# Nanobody variants against peptidase inhibitor family I36

Target, peptidase inhibitor family I36: MRTRNTLAALFGATALVLGLGTTTAPGASAASGCWYSGSHWWCNNRVGAPVYGYKDLARLYPDSSRIVGYMYSNPSWFDFRYDGGLPEEYVGGPHPYRWEWTEADNGQWGWMKDTAISSETNTLPACW

Starting nanobody, numbered sequentially along the chain: QVKLQESGGGLVQPGGSLRLSCASSVPLSSINILGWYRQAPGKQRELVAGIVGRRPIFYADSVKGRFTISRDDAKNTVFLQMNSLTTEDTAVYYCNAVVWRGYDADDYWGQGTQVTVSS

Computed backbone of the complex, before any changes:
Amino acid sequence: MRTRNTLAALFGATALVLGLGTTTAPGASAASGCWYSGSHWWCNNRVGAPVYGYKDLARLYPDSSRIVGYMYSNPSWFDFRYDGGLPEEYVGGPHPYRWEWTEADNGQWGWMKDTAISSETNTLPACW
Amino acid sequence: QVKLQESGGGLVQPGGSLRLSCASSVPLSSINILGWYRQAPGKQRELVAGIVGRRPIFYADSVKGRFTISRDDAKNTVFLQMNSLTTEDTAVYYCNAVVWRGYDADDYWGQGTQVTVSS
Repeated sequence: MRTRNTLAALFGATALVLGLGTTTAPGASAASGCWYSGSHWWCNNRVGAPVYGYKDLARLYPDSSRIVGYMYSNPSWFDFRYDGGLPEEYVGGPHPYRWEWTEADNGQWGWMKDTAISSETNTLPACW
Repeated sequence: QVKLQESGGGLVQPGGSLRLSCASSVPLSSINILGWYRQAPGKQRELVAGIVGRRPIFYADSVKGRFTISRDDAKNTVFLQMNSLTTEDTAVYYCNAVVWRGYDADDYWGQGTQVTVSS
């Protein structure tokens, strides 16, 4: 079981330095984005989100017909994002074909749908 | 263009160990998937162990607990440590690198190194 329940950084709140007020960036909030801490990228995710399999190791395309595990921690870490384009890769939401690579609580690696992640995922590395 | 060069194969008795090396002509950080495959006489090539990004994520059931894939980025080298070898491990072992280019990918293969386990 992965120990991912420790918040390594403050999110949902903007830390102020030198008395400056909070600022919100146009198009995306810094407080809502995935963040890098402790050698990992972290995002807020739905507790109990499924982690899906992949078709084969050579290409890793998501396989939405198979759940390989679940993620019960929040926040959790994610290695990279994949933006597909095939109809079977569609997930909806603000990034309609996006999936995130992660290790489920049972130790299995696979894909979480972007719609299960409430943080803005543009900040994650693409595909490595 | 990625060039891969395997080394470390040879003859070993059952129960012995070997460490295979695969030198890459490019930084390992530029490669998305690293793998070791093997092909025994009369059999299809099979994936033995794989790294996605920096993490080992796959071992064939027949090698779990005996083989370890690893990488050394400073040396641009991927390793396969093979312990407790049996005659069933006799094969040519190939290093593989996959580099993604959007929806497409390039596969690169080494020339292979022979591992022979026999008494």

All structures and effects on binding described here were computational predictions, not measurements.

## CDR2 and its neighbours

The first variant combined Arg55Gln and Phe58Met in CDR2 and ranked worse than the baseline, the starting nanobody. The binder's Arg55 had formed a salt bridge with target Asp79 and rested against target Trp109, while its Phe58 touched target Leu57. Glutamine lacks the charge and methionine the ring, but the variant could not be placed reliably, and either loss might have mattered.

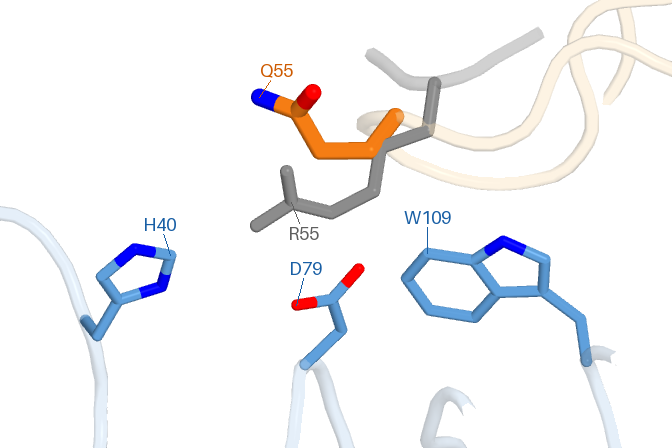
Arg55Gln, laid onto the baseline pose, with the old side chain gray, the new one orange and target His40, Asp79 and Trp109 blue. In every panel, a dashed line is a polar contact in that particular model; the text goes by what most predictions agree on, which may be fewer bonds.

Arg55Thr with Phe58Ile was predicted to diminish binding. The new contacts were uncertain. Threonine is short and neutral, so it could not have reproduced the salt bridge to target Asp79, and branched isoleucine may have fitted target Leu57 less well than a flat ring.

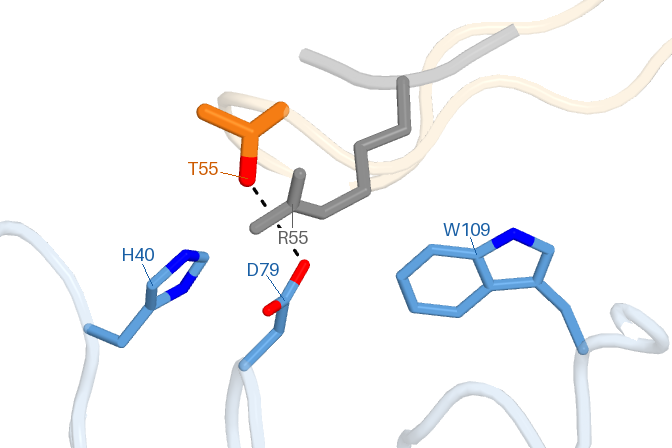
Arg55Thr with target His40, Asp79 and Trp109.

Pairing Phe58Ile with Asn32Phe in CDR1 also ranked worse. The binder's Asn32 had hydrogen-bonded to the backbone of target Cys127 and touched the terminal Trp128. A phenylalanine side chain cannot make that bond, a plausible cost, though no dependable complex emerged.

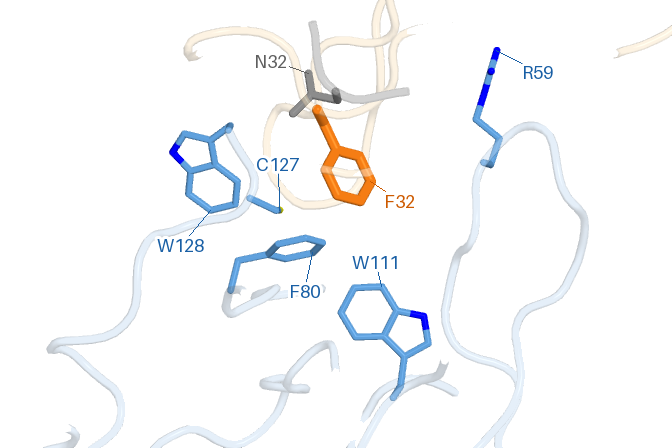
Asn32Phe with target Arg59, Phe80, Trp111, Cys127 and Trp128.

Ser29Asn and Phe58Arg together ranked far worse, and the binding mode was unresolved. The binder's Ser29 in CDR1 had made no consistent contact, so suspicion fell more on the charged arginine introduced beside hydrophobic target Leu57.

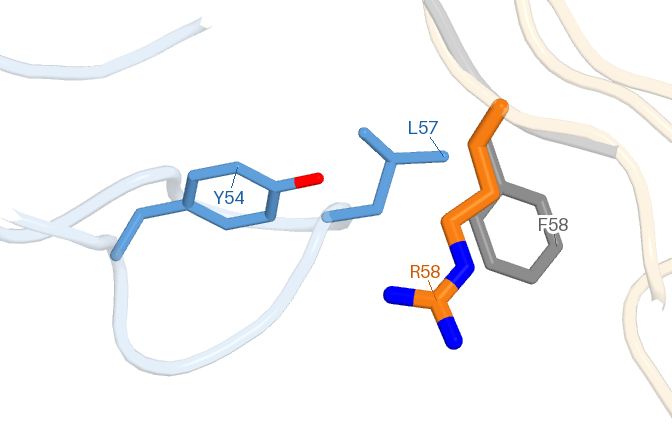
Phe58Arg, laid onto the baseline pose, with target Tyr54 and Leu57.

Binding was predicted to diminish with Ile33Thr and Phe58Pro. The binder's Ile33 in CDR1 had lain against Leu57, Ala58 and Leu60 of a target loop. Threonine offers that nonpolar patch less hydrocarbon, and proline can distort a backbone, but the model was too uncertain to confirm either effect.

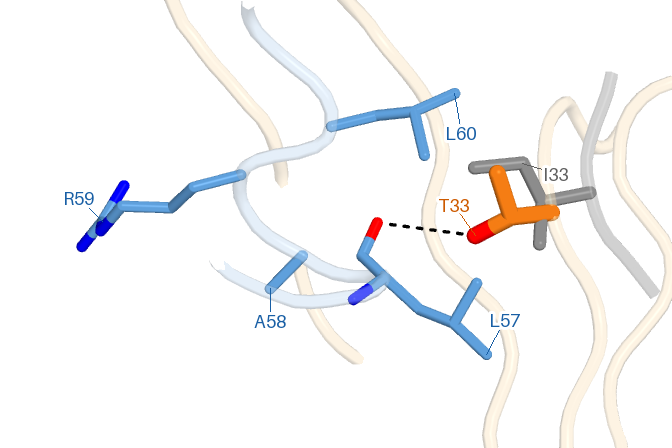
Ile33Thr with target Leu57, Ala58, Arg59 and Leu60.

## The hydrophobic patch and nearby polar contacts

The variant carrying Val52Ser in CDR2 and Asp107Phe in CDR3 ranked far worse. The binder's Val52 had nestled among target Leu60, Phe80 and Trp101, and its Asp107 had formed a salt bridge with target Arg59. Serine probably suited those hydrophobic neighbours poorly, and phenylalanine removed the charge pair. No trustworthy pose showed which mattered.

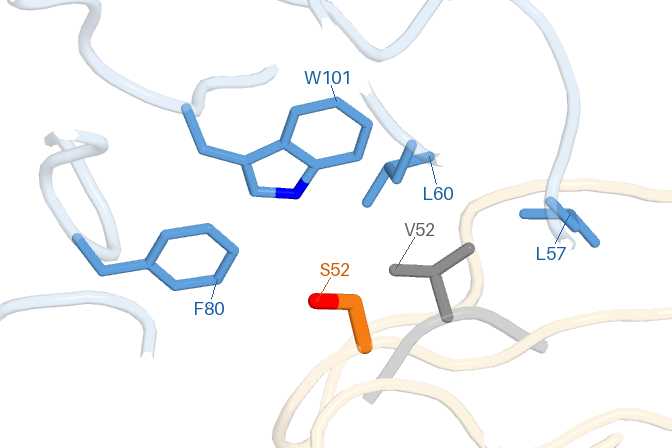
Val52Ser with target Leu57, Leu60, Phe80 and Trp101.

Asn32Tyr with Val52Leu was predicted to diminish binding sharply, and its placement was unclear. Leucine kept binder position 52 hydrophobic but may have been too long for the space valine filled. Tyrosine, much bulkier than asparagine, was unlikely to preserve the hydrogen bond to target Cys127.

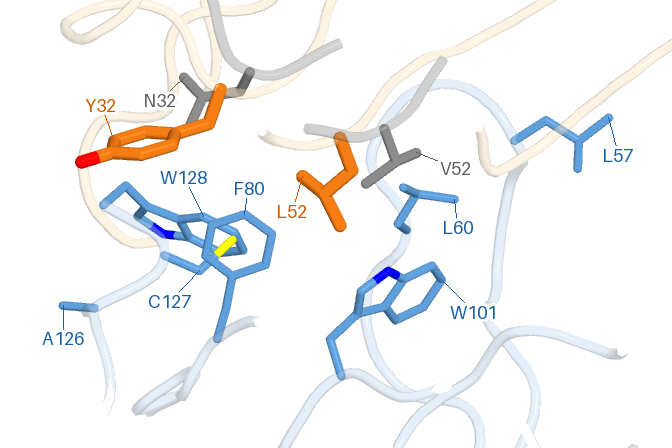
Val52Leu and Asn32Tyr with target Leu57, Leu60, Phe80, Trp101, Ala126, Cys127 and Trp128.

Arg55Trp plus Tyr103Phe ranked worse. The binder's Tyr103 in CDR3 had lain along target Gly84, Gly85 and Leu86, hydrogen-bonding to the backbone of the latter pair. Phenylalanine lacks the hydroxyl for such bonds, and tryptophan at 55 cannot form a salt bridge with target Asp79. The replacement contacts could not be established.

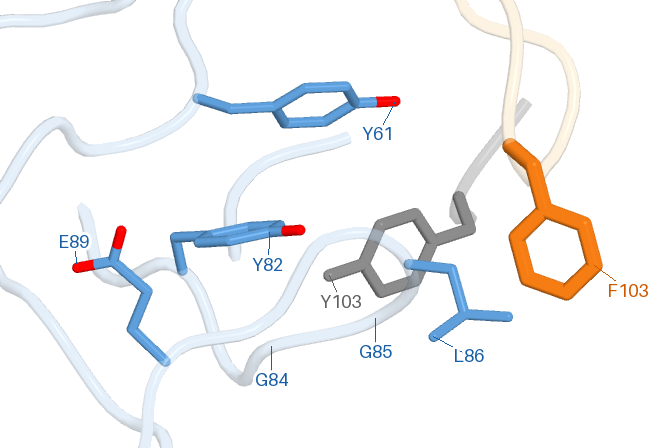
Tyr103Phe with target Tyr61, Tyr82, Gly84, Gly85, Leu86 and Glu89.

With Ser29Gln and Arg55Gly, the nanobody ranked far worse and found no convincing pose. The binder's Ser29 had no regular partner to lose. Glycine at 55, however, removed the whole side chain that had reached target Asp79 and Trp109, and may have loosened CDR2.

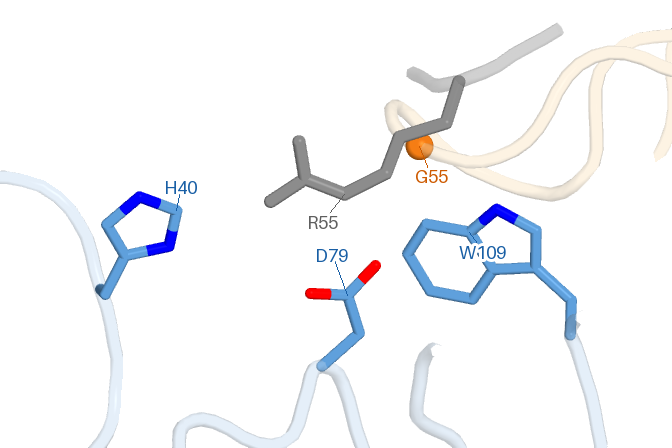
Arg55Gly, laid onto the baseline pose, with target His40, Asp79 and Trp109.

## CDR3 and the surrounding positions

Phe58Tyr combined with Ala105Asp was predicted to diminish binding. The binder's Ala105 in CDR3 had touched target Arg59, so an aspartate might have offered a complementary charge, and tyrosine preserved the ring beside target Leu57. The old contacts did not explain the result, and the new ones were uncertain. The starting nanobody remained the baseline.

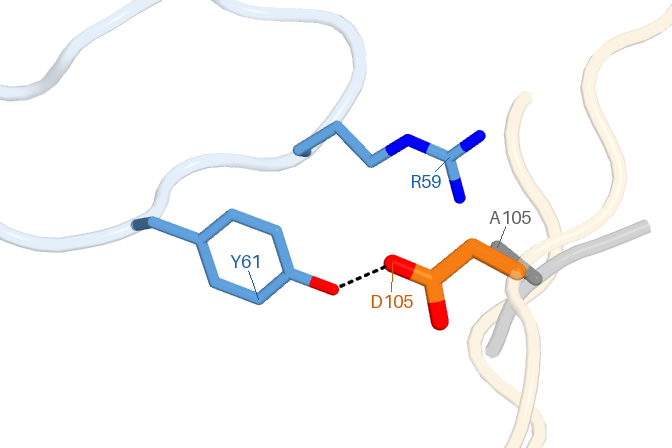
Ala105Asp with target Arg59 and Tyr61.

Ile31Phe in CDR1 and Gly102Arg in CDR3 ranked better, and both were carried into a new baseline. Neither original residue had held a consistent contact, nor did Phe31. The binder's Arg102 lay against target Trp128 and made a backbone-to-backbone hydrogen bond with target Leu86. Its neighbour Tyr103 lost hydrogen bonds to target Tyr61 and Gly85, along with its contact with Gly84. A long cationic side chain suits an indole ring, which may explain the gain, although an indirect contribution from Phe31 was possible.

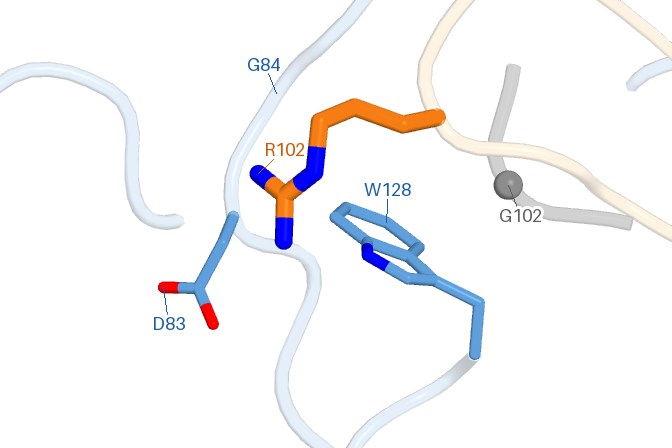
Gly102Arg with target Asp83, Gly84 and Trp128.

Arg54Gly in CDR2 with Val98Leu in CDR3 ranked worse than this baseline. Binder position 54 had no steady partner before or after. Val98 had only grazed target Ala58 and Arg59, whereas Leu98 settled against Ala58, and the binder's Ile57 gained contact with target Leu60. However, the binder's Arg55 fitted less closely against target Asp79, and its Arg102 lost the hydrogen bond to Leu86. A flexible glycine may have unsettled CDR2.

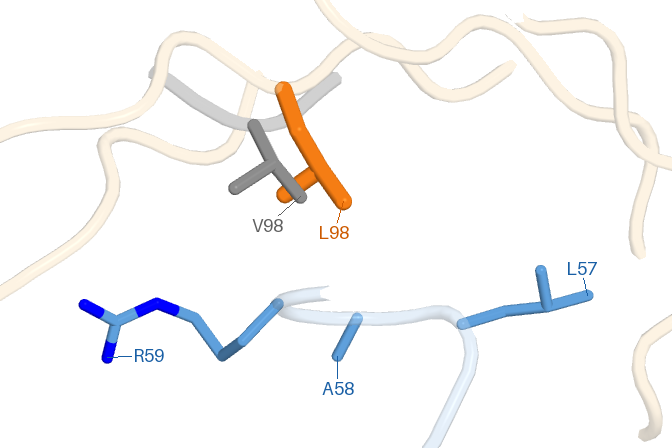
Val98Leu with target Leu57, Ala58 and Arg59.

Ile57Thr with Asp107Tyr left predicted binding about the same, and neither was kept. At binder position 57 in CDR2, threonine touched target Trp109 as isoleucine had. Tyr107 exchanged the salt bridge to target Arg59 for contact with Ala58, while the binder's Ile33 lost touch with Arg59. That salt bridge therefore appeared replaceable.

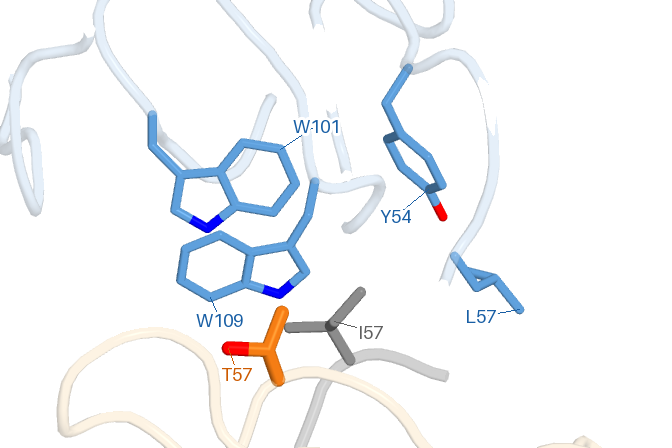
Ile57Thr with target Tyr54, Leu57, Trp101 and Trp109.

## CDR2 and CDR3 across the site

Arg55Gln, now paired with Arg102Lys, ranked level with the baseline, which stayed in place. The binder's Gln55 lost target Asp79 but still lay against Trp109. Its Lys102 kept the contact with target Trp128 without the hydrogen bond to Leu86. Long polar side chains apparently sufficed against both tryptophans, and the Asp79 salt bridge was dispensable in this background. This shifted suspicion for the first variant toward Phe58Met, though the baselines differed.

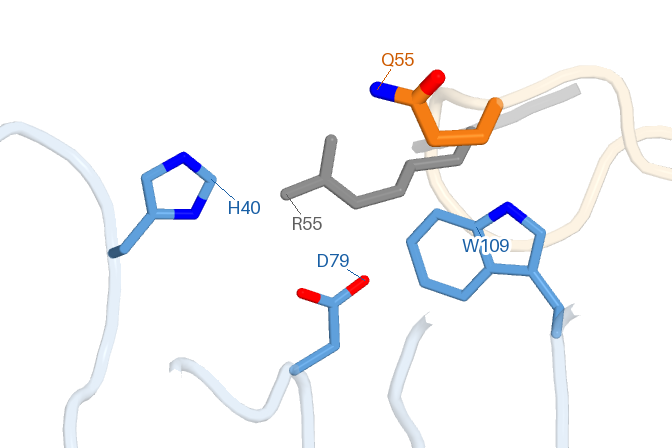
Arg55Gln with target His40, Asp79 and Trp109.

Arg54Lys and Arg55Leu were predicted to diminish binding greatly, leaving no reliable complex. The first mutation conserved the charge at a binder position without steady contacts. The second put a branched, nonpolar side chain beside target Asp79 and Trp109. Since glutamine had been tolerated there, lost reach or polarity seemed a likelier cause than lost charge alone.

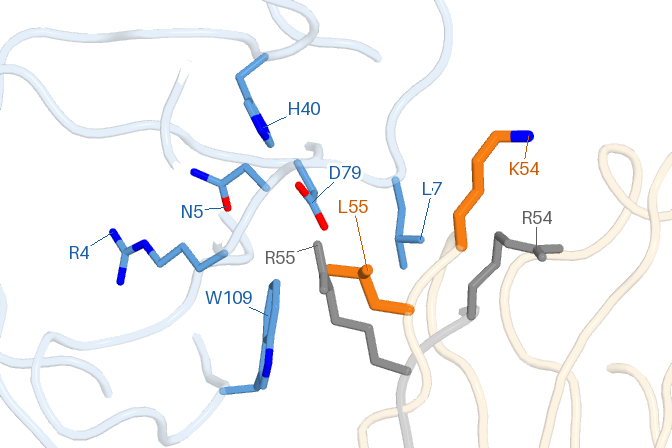
Arg55Leu and Arg54Lys with target Arg4, Asn5, Leu7, His40, Asp79 and Trp109.

The ranking was essentially unchanged by Gly50Ser in CDR2 and Ala105Phe, so neither was adopted. Binder position 50 made no consistent contact with either side chain. Phe105 touched target Arg59 just as alanine had, suggesting room for bulk but little reward for it.

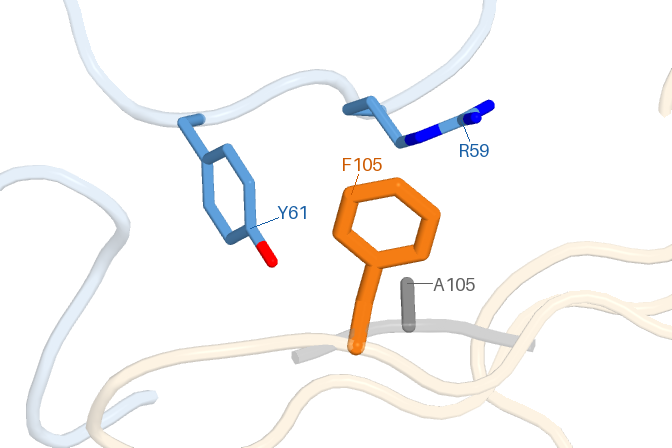
Ala105Phe with target Arg59 and Tyr61.

Ile57Tyr with Val98Leu ranked far better, and both mutations entered the baseline. The binder's Ile57 had touched target Trp109; Tyr57 instead lay against target Leu57 and Leu60 and hydrogen-bonded to the Leu57 backbone. The binder's Leu98 pressed against target Arg59, which valine had only brushed. Elsewhere, binder Ser29 and Arg54 reached target Trp128, and binder Asp104 replaced Asp107 in the salt bridge to Arg59, while Arg102 lost its hydrogen bond to Leu86. Tyrosine plausibly suited this loop by covering the leucines and bonding to the backbone at once. Val98Leu had also appeared in a variant that ranked worse, so its own contribution remained unresolved.

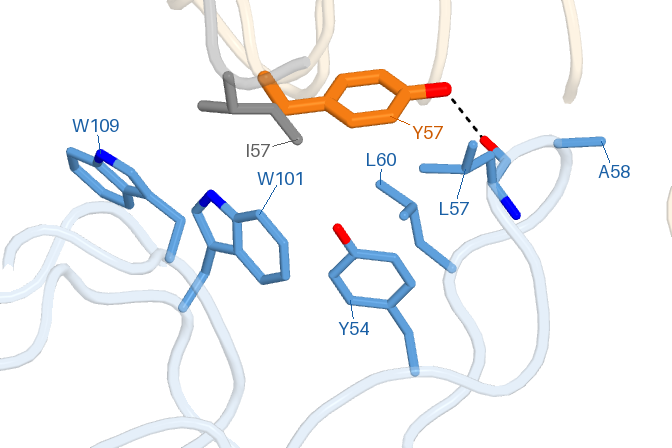
Ile57Tyr with target Tyr54, Leu57, Ala58, Leu60, Trp101 and Trp109.

## The complete interface

The best design carried Ile31Phe, Ile57Tyr, Val98Leu and Gly102Arg. It ranked far better than the starting nanobody, with a confidently predicted interface.

Final nanobody: QVKLQESGGGLVQPGGSLRLSCASSVPLSSFNILGWYRQAPGKQRELVAGIVGRRPYFYADSVKGRFTISRDDAKNTVFLQMNSLTTEDTAVYYCNALVWRRYDADDYWGQGTQVTVSS

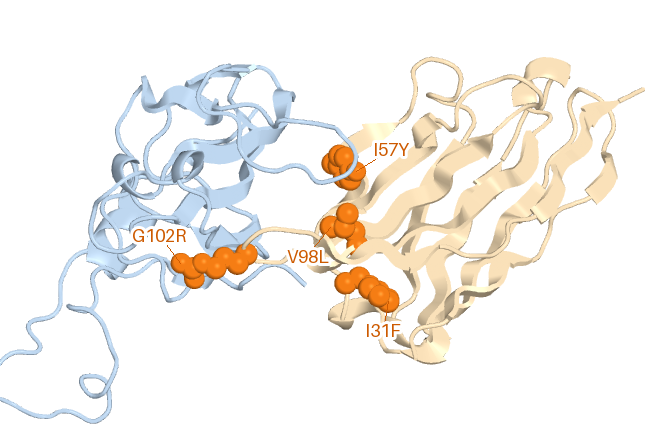
The whole final complex, with the target pale blue, the binder pale orange and side chains that differ from the start as orange spheres.

The predictions favored hydrophobic cover for the target loop from Leu57 to Tyr61 and the aromatic strand residues beside it. Binder Leu47, Tyr57 and Phe58 met target Leu57, with Tyr57 adding a backbone hydrogen bond. Binder Ile33 touched target Leu60, and compact Val52 sat among Leu60, Phe80 and Trp101. The binder's Trp100, never mutated, spanned target Tyr61, Phe80, Tyr82, Trp111 and Cys127 and hydrogen-bonded to the Arg59 backbone.

Around this core, target Arg59 took nonpolar contacts from binder positions 33, 98 and 105 and a salt bridge from Asp104. The models favored a small hydrogen-bonding side chain at binder position 32 for target Cys127, and a long polar one, arginine or glutamine, at 55 for target Trp109. Arginine or lysine served at binder position 102, and in the final design Arg102 and Tyr103 lay along target Gly85 and Leu86.

The predictions argued against replacing the binder's Phe58 or Val52, placing aromatics at 32, or putting short or hydrophobic residues at 55. Because every variant carried paired mutations, these preferences were inferences from combinations rather than isolated effects.